Side-chain changes in a minibinder against an SRCR domain-containing protein

The target was an SRCR domain-containing protein from Percomorphaceae.

Target sequence: FSCRSSFLVWYLLRAVRLADGDNKCSGRVEVLRHDQWGTVCDHAWDLREADVVCLELGCGLAESALHGAAFGPGKGEIWLRHVQCSGHESSLTRCAVVLQTNSYCTHEDDAGVKCSGETPPLW

Starting binder sequence: MIKIIILIIFYFYDDDFFDDFVEKEFGLTREQFKRILEWYRKELEKRKEKPDAEHVYYSLRNVMRQALLQA

All structures and binding outcomes here are predictions from modelled complexes, not measurements.

1. The binder first received p.Glu49Asp and p.Ser59Arg. Glu49 had rested against target Leu47, while Ser59 only grazed target Asp51, Leu55 and Gly87. Predicted binding deteriorated sharply, and the starting design was retained. No reliable complex emerged. Arginine may have been too bulky for the space at 59, though the shortened acid at 49 could also have contributed.

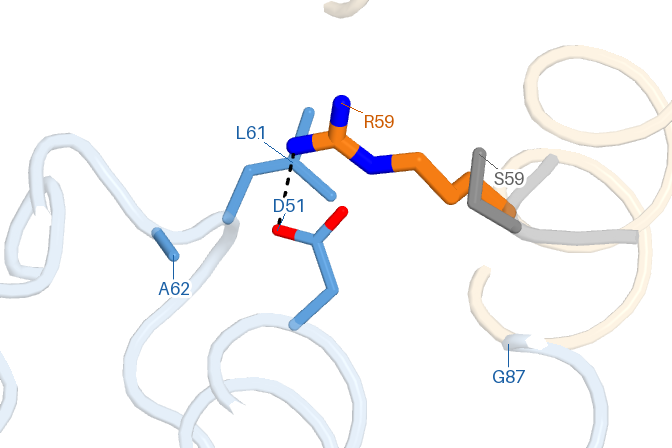
Binder p.Ser59Arg near target Asp51, Leu61, Ala62 and Gly87, with the old side chain gray, the new one orange and target residues blue. Only one of the repeated predictions is pictured each time, with dashes for its possible hydrogen bonds; the discussion ignores those that don't recur across predictions.

2. This step combined p.Trp39Tyr, p.Glu43Arg, p.Asn62Gln and p.Ala67Leu. Trp39 had covered target Gly60, Leu61 and Glu118 through Pro121, hydrogen-bonding to the Glu118 and Thr119 backbone. Glu43 had touched target Leu61 and Glu118 and bonded to Ser116. Asn62 had met target Leu55 and His88 and bonded to the Gly87 and Glu89 backbone, while Ala67 touched target Leu122. Engagement likely faded, and the variant was dropped. Its placement was uncertain, perhaps because several hydrogen-bonding side chains changed shape together.

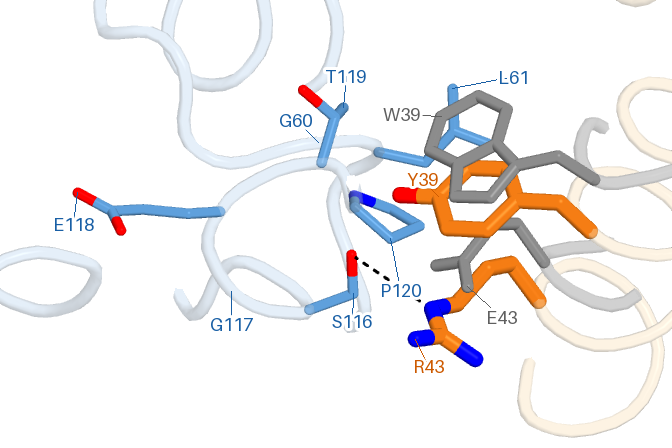
Binder p.Trp39Tyr and p.Glu43Arg near target Gly60, Leu61 and Ser116 through Pro120.

3. Next came p.Glu43Tyr, at the residue bonded to target Ser116, and p.Arg65Asn, at one touching target Ser90. The complex was predicted to bind less tightly than the starting design, which stayed. Tyr43 kept target Leu61 and bonded to the Ala62 backbone instead of Ser116, while Asn65 had no steady partner. Binder Arg47 lost its own bond to Ala62, and binder Asn62 its bond to target Glu89, suggesting that the ring disturbed the surrounding polar contacts.

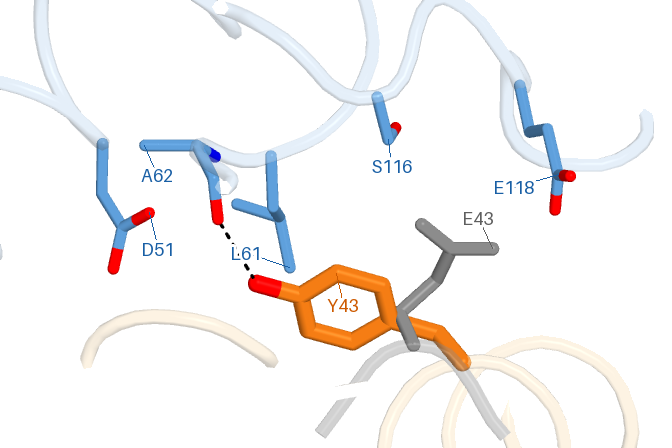
Binder p.Glu43Tyr near target Asp51, Leu61, Ala62, Ser116 and Glu118.

4. The changes here were p.Arg35Tyr, p.Trp39Tyr, p.Arg47Pro and p.Gln66Phe. Arg35 had brushed target Pro121 and Trp123, Trp39 had spanned the target's Leu61 and Pro120 loops, and Gln66 had touched target Leu55. Arg47 had lain against target Leu47, salt-bridged Asp51 and bonded to the Ala62 backbone. Modelled binding fell steeply, and nothing was kept. There was no dependable pose to inspect, but proline cannot form that salt bridge, and tyrosine offers less surface than tryptophan.

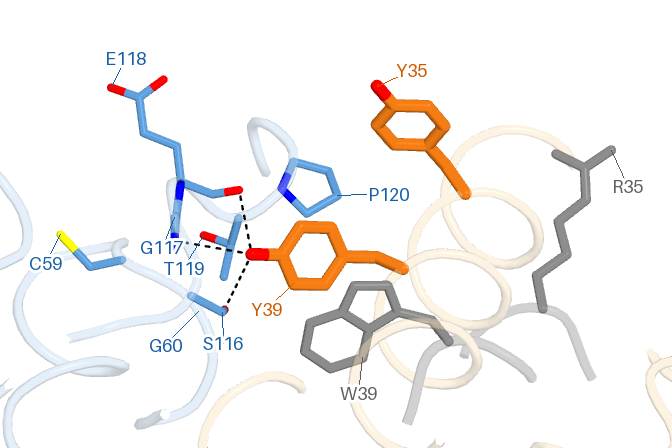
Binder p.Trp39Tyr and p.Arg35Tyr near target Cys59, Gly60 and Ser116 through Pro120.

5. The pair p.Tyr40Val and p.Tyr58Leu replaced rings lying against target Leu61 and against target Gly87 and His88, respectively. Engagement likely weakened greatly, so both tyrosines stayed. The binder found no well-defined position. Smaller, branched side chains probably could not reproduce the broad contact of one or both rings.

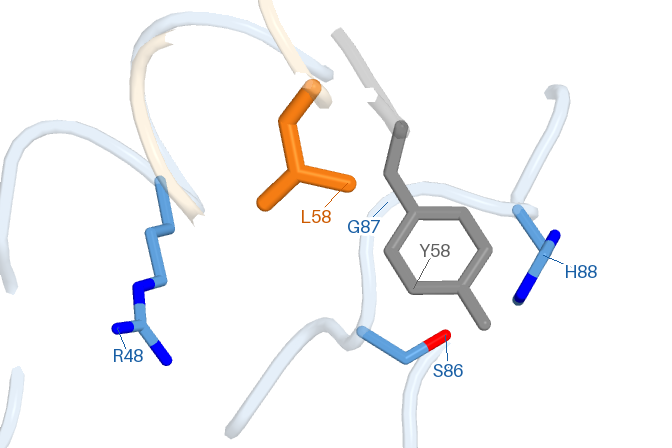
Binder p.Tyr58Leu near target Arg48, Ser86, Gly87 and His88.

6. With p.Glu43Ala and p.Arg65Ser, the binder shortened the side chains that had reached target Leu61, Ser116 and Glu118, and target Ser90, respectively. The complex was predicted to bind more tightly and became the best design so far. Ala43 touched only target Leu61, and Ser65 nothing consistently. Binder Lys46 gained a salt bridge to target Glu118, and binder Arg35 settled against target Pro121. Removing an acid beside Glu118 plausibly relieved repulsion, although the two changes were not separated.

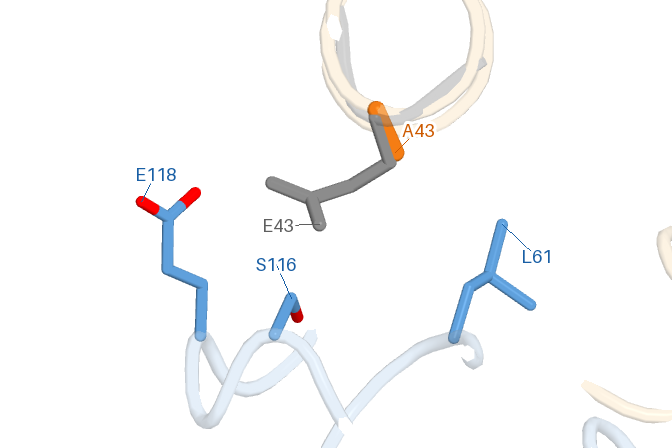
Binder p.Glu43Ala near target Leu61, Ser116 and Glu118.

7. The next step paired p.Ile36Leu with p.Ala43Pro. Ile36 had sat against target Pro121 and Leu122, and Ala43 against target Leu61. Predicted binding worsened greatly, and both changes were discarded. Leu36 only skimmed the target's tail. Pro43 still met Leu61, but the salt bridge to target Glu118 passed from binder Lys46 to Lys42. Proline may have distorted the helix, compounding the looser fit at 36.

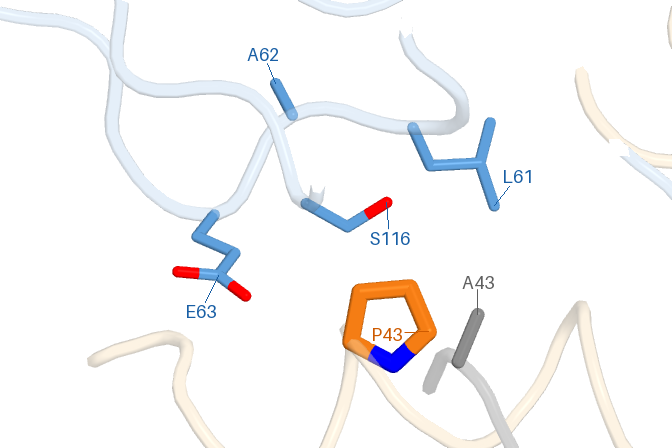
Binder p.Ala43Pro near target Leu61, Ala62, Glu63 and Ser116.

8. This variant carried p.Leu28Ile, p.Ala43Phe, p.Arg47Asn and p.Glu49Gln. Leu28 had grazed target Leu122, Ala43 had touched target Leu61, and Arg47 and Glu49 had met target Leu47, with the arginine also engaging Asp51 and Ala62. Engagement likely dropped sharply, leaving the step 6 design in place. Phe43 touched target Leu61 and Ser116, Asn47 met target Glu63, and Gln49 bonded to the target's Ala62 and Glu63 backbone. However, the Asp51 salt bridge vanished, and binder Trp39 lost target Gly60 and its bond to Glu118. These losses probably outweighed the gains.

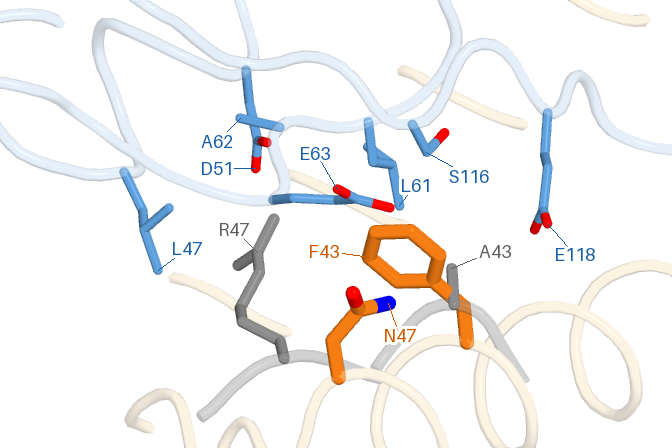
Binder p.Arg47Asn and p.Ala43Phe near target Leu47, Asp51, Leu61, Ala62, Glu63, Ser116 and Glu118.

9. The single change p.Gln70Arg altered a residue in marginal contact with target Trp123. The modelled complex bound more tightly than the best design so far and replaced it. Arg70 lay against Trp123, as did binder Gln66, and the backbone of binder Val63 hydrogen-bonded to it. Arginine's long, flat-ended side chain suits an indole ring and may have steadied the target's tail, even though binder Trp39 lost its bond to target Thr119.

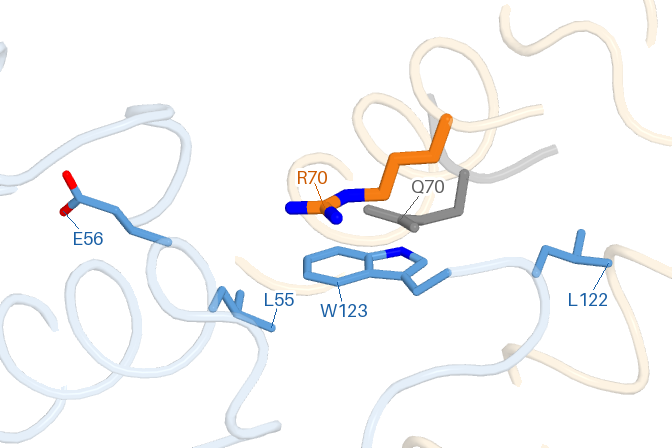
Binder p.Gln70Arg near target Leu55, Glu56, Leu122 and Trp123.

10. Then came p.Phe21Tyr, p.Arg35Lys, p.Ala43Gln and p.Ser59Thr. Phe21 had no steady target contact, Arg35 touched target Pro121, Ala43 touched target Leu61, and Ser59 grazed target Asp51, Leu55 and Gly87. Predicted binding improved, and all four were carried forward. Gln43 retained Leu61 and hydrogen-bonded to its backbone and to target Ser116 and Glu118. Thr59 also reached Leu61, while positions 21 and 35 behaved as before. A neutral amide plausibly offered glutamate's reach without its repulsion, but no single change could be credited.

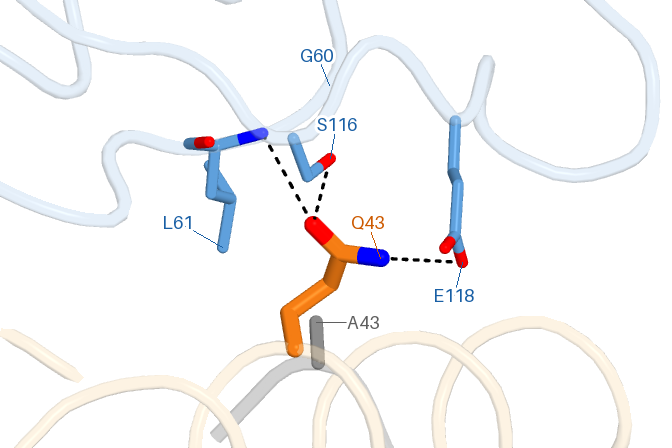
Binder p.Ala43Gln near target Gly60, Leu61, Ser116 and Glu118.

11. The following changes were p.Trp39Leu and p.Gln66Lys. Trp39 had covered target Gly60, Leu61, Pro120 and Pro121 and bonded to the Glu118 backbone, while Gln66 touched target Trp123. Engagement likely faded badly, and neither was adopted. The model could not place the binder reliably. Leucine lacks both the indole's breadth and its hydrogen-bond donor, making position 39 the likelier cause.

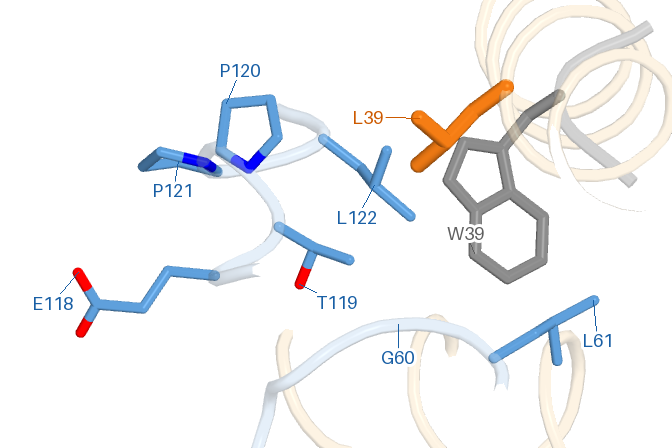
Binder p.Trp39Leu near target Gly60, Leu61 and Glu118 through Leu122.

12. The change p.Ser65Arg restored the original residue at a position without a steady target partner. The complex was predicted to bind about as tightly as the best design so far, which kept its serine. Arg65 found no lasting contact either, suggesting that the gain in step 6 had come mainly from position 43.

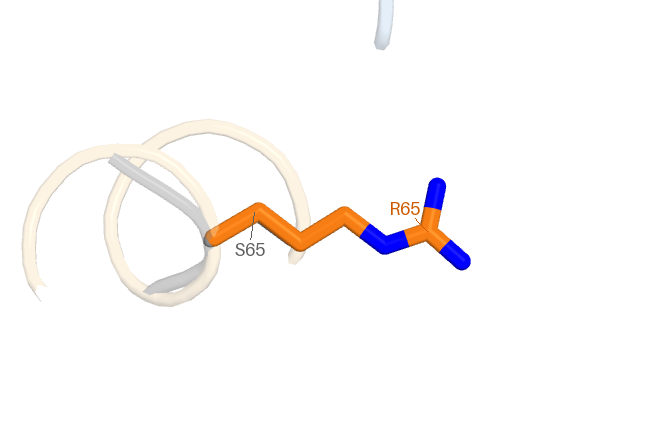
Binder p.Ser65Arg, with no target residue close enough to draw.

13. This step introduced p.His55Gln and p.Asn62Leu. His55 had rested on target Leu47 and Arg48 and bonded to Asp51, while Asn62 had touched target Leu55 and His88 and bonded to the Gly87 and Glu89 backbone. Computed binding declined, and the pair was set aside. Gln55 merely brushed target Arg48 and Ser86. Leu62 kept the packing without the hydrogen bonds, and binder Tyr58 lost target Ser86 and Gly87. Those polar contacts had probably held this helix in register.

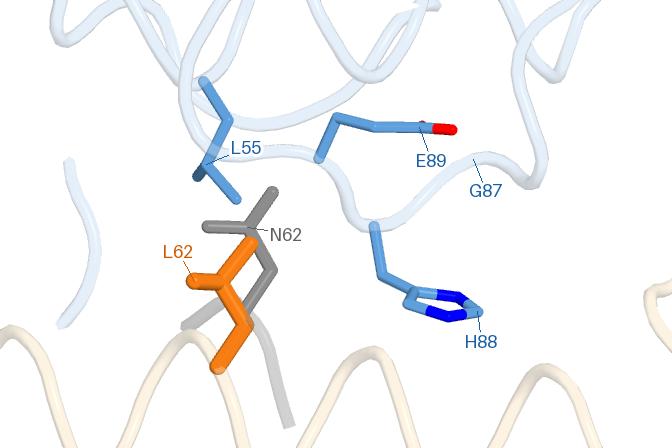
Binder p.Asn62Leu near target Leu55, Gly87, His88 and Glu89.

14. Next were p.Lys46Gln, p.Tyr58Phe, p.Val63Leu and p.Ala67Leu. Lys46 had touched target Glu63 and salt-bridged Glu118, and Tyr58 had covered target Ser86 through His88. Val63 had met target Leu55 and Pro120, with a backbone bond to Trp123, and Ala67 had touched target Leu122. Engagement likely weakened, so the step 10 design stood. Phe58 preserved its contacts, but Gln46 made only a hydrogen bond to Glu118. Both leucines pressed against Trp123, the backbone bond disappeared, and binder Ile36 lost target Pro121. Lost charge pairing or crowding of the tail could explain the decline.

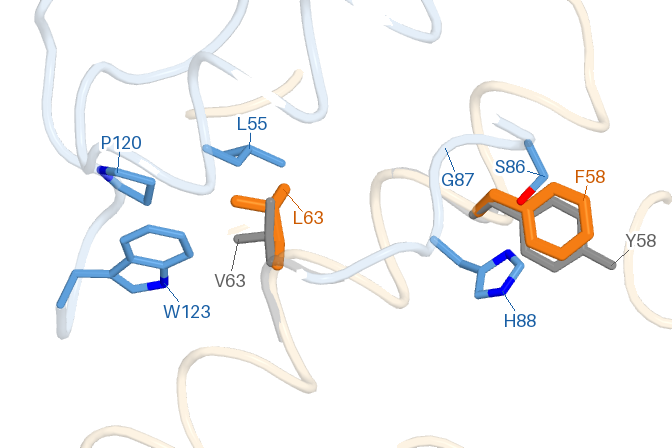
Binder p.Val63Leu and p.Tyr58Phe near target Leu55, Ser86, Gly87, His88, Pro120 and Trp123.

15. The change p.Asp16Lys reversed the charge of a loop residue with no steady target contact. The modelled complex bound about as tightly as before, and the change was not kept. Lys16 also stayed clear of the target, which probably explained the indifference.

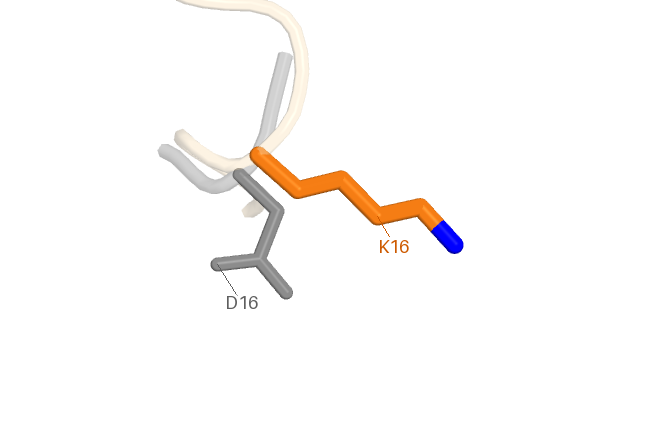
Binder p.Asp16Lys, with no target residue near enough to show.

16. This step combined p.Gln43Ile, p.Lys46Arg, p.Val63Ala and p.Arg70Ala. Gln43 had bonded to target Leu61, Ser116 and Glu118, and Lys46 had engaged target Glu63 and Glu118. Val63 had met target Leu55, Pro120 and Trp123, and Arg70 had lain against Trp123. Predicted binding deteriorated greatly, and the variant was dropped. No trustworthy complex formed, plausibly because isoleucine removed side-chain hydrogen bonds while the alanines stripped away packing.

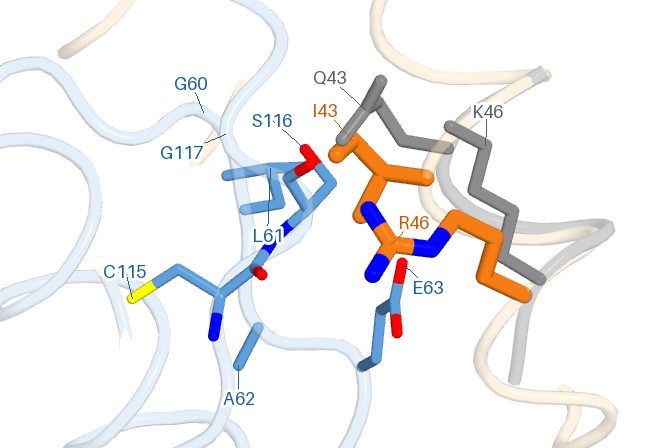
Binder p.Gln43Ile and p.Lys46Arg, overlaid on the earlier design's pose, near target Gly60 through Glu63 and Cys115 through Gly117.

The best design overall came from step 10 and carried p.Phe21Tyr, p.Arg35Lys, p.Glu43Gln, p.Ser59Thr, p.Arg65Ser and p.Gln70Arg. It was predicted to bind far better than the start, with a confidently modelled interface.

Final binder sequence: MIKIIILIIFYFYDDDFFDDYVEKEFGLTREQFKKILEWYRKQLEKRKEKPDAEHVYYTLRNVMSQALLRA

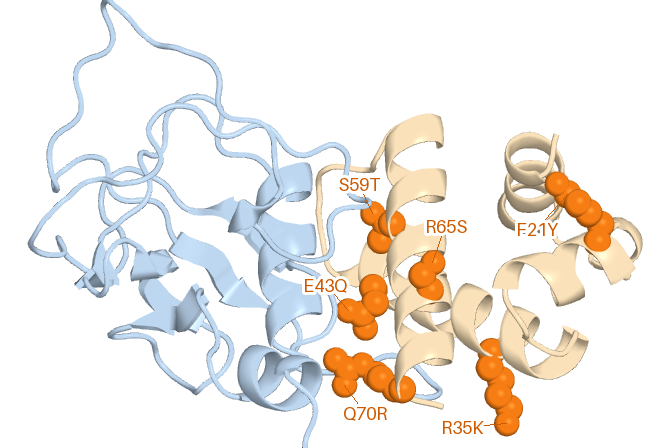
The final complex, with the target pale blue, the binder pale orange and side chains that differ from the start as orange spheres.

The predictions favored a binder that covered target Leu61 and the Pro120 to Trp123 tail, using Trp39, Tyr40 and Ile36, compact residues at 59, 63 and 67, and arginine at 70. Near target Glu118 they favored neutral glutamine at 43 and positive lysine at 46. Binder Arg47 and His55 supplied partners for target Asp51, while an aromatic ring at 58 and the Asn62 amide held the target's Ser86 to Glu89 loop. Positions 16 and 65 tolerated the changes tested alone. Although most evidence came from combined changes, the predictions argued against replacing Trp39, putting an acid, proline or bulky ring at 43, crowding positions 59, 63 or 67, and giving up the bonds to target Asp51 or the target's loop backbones.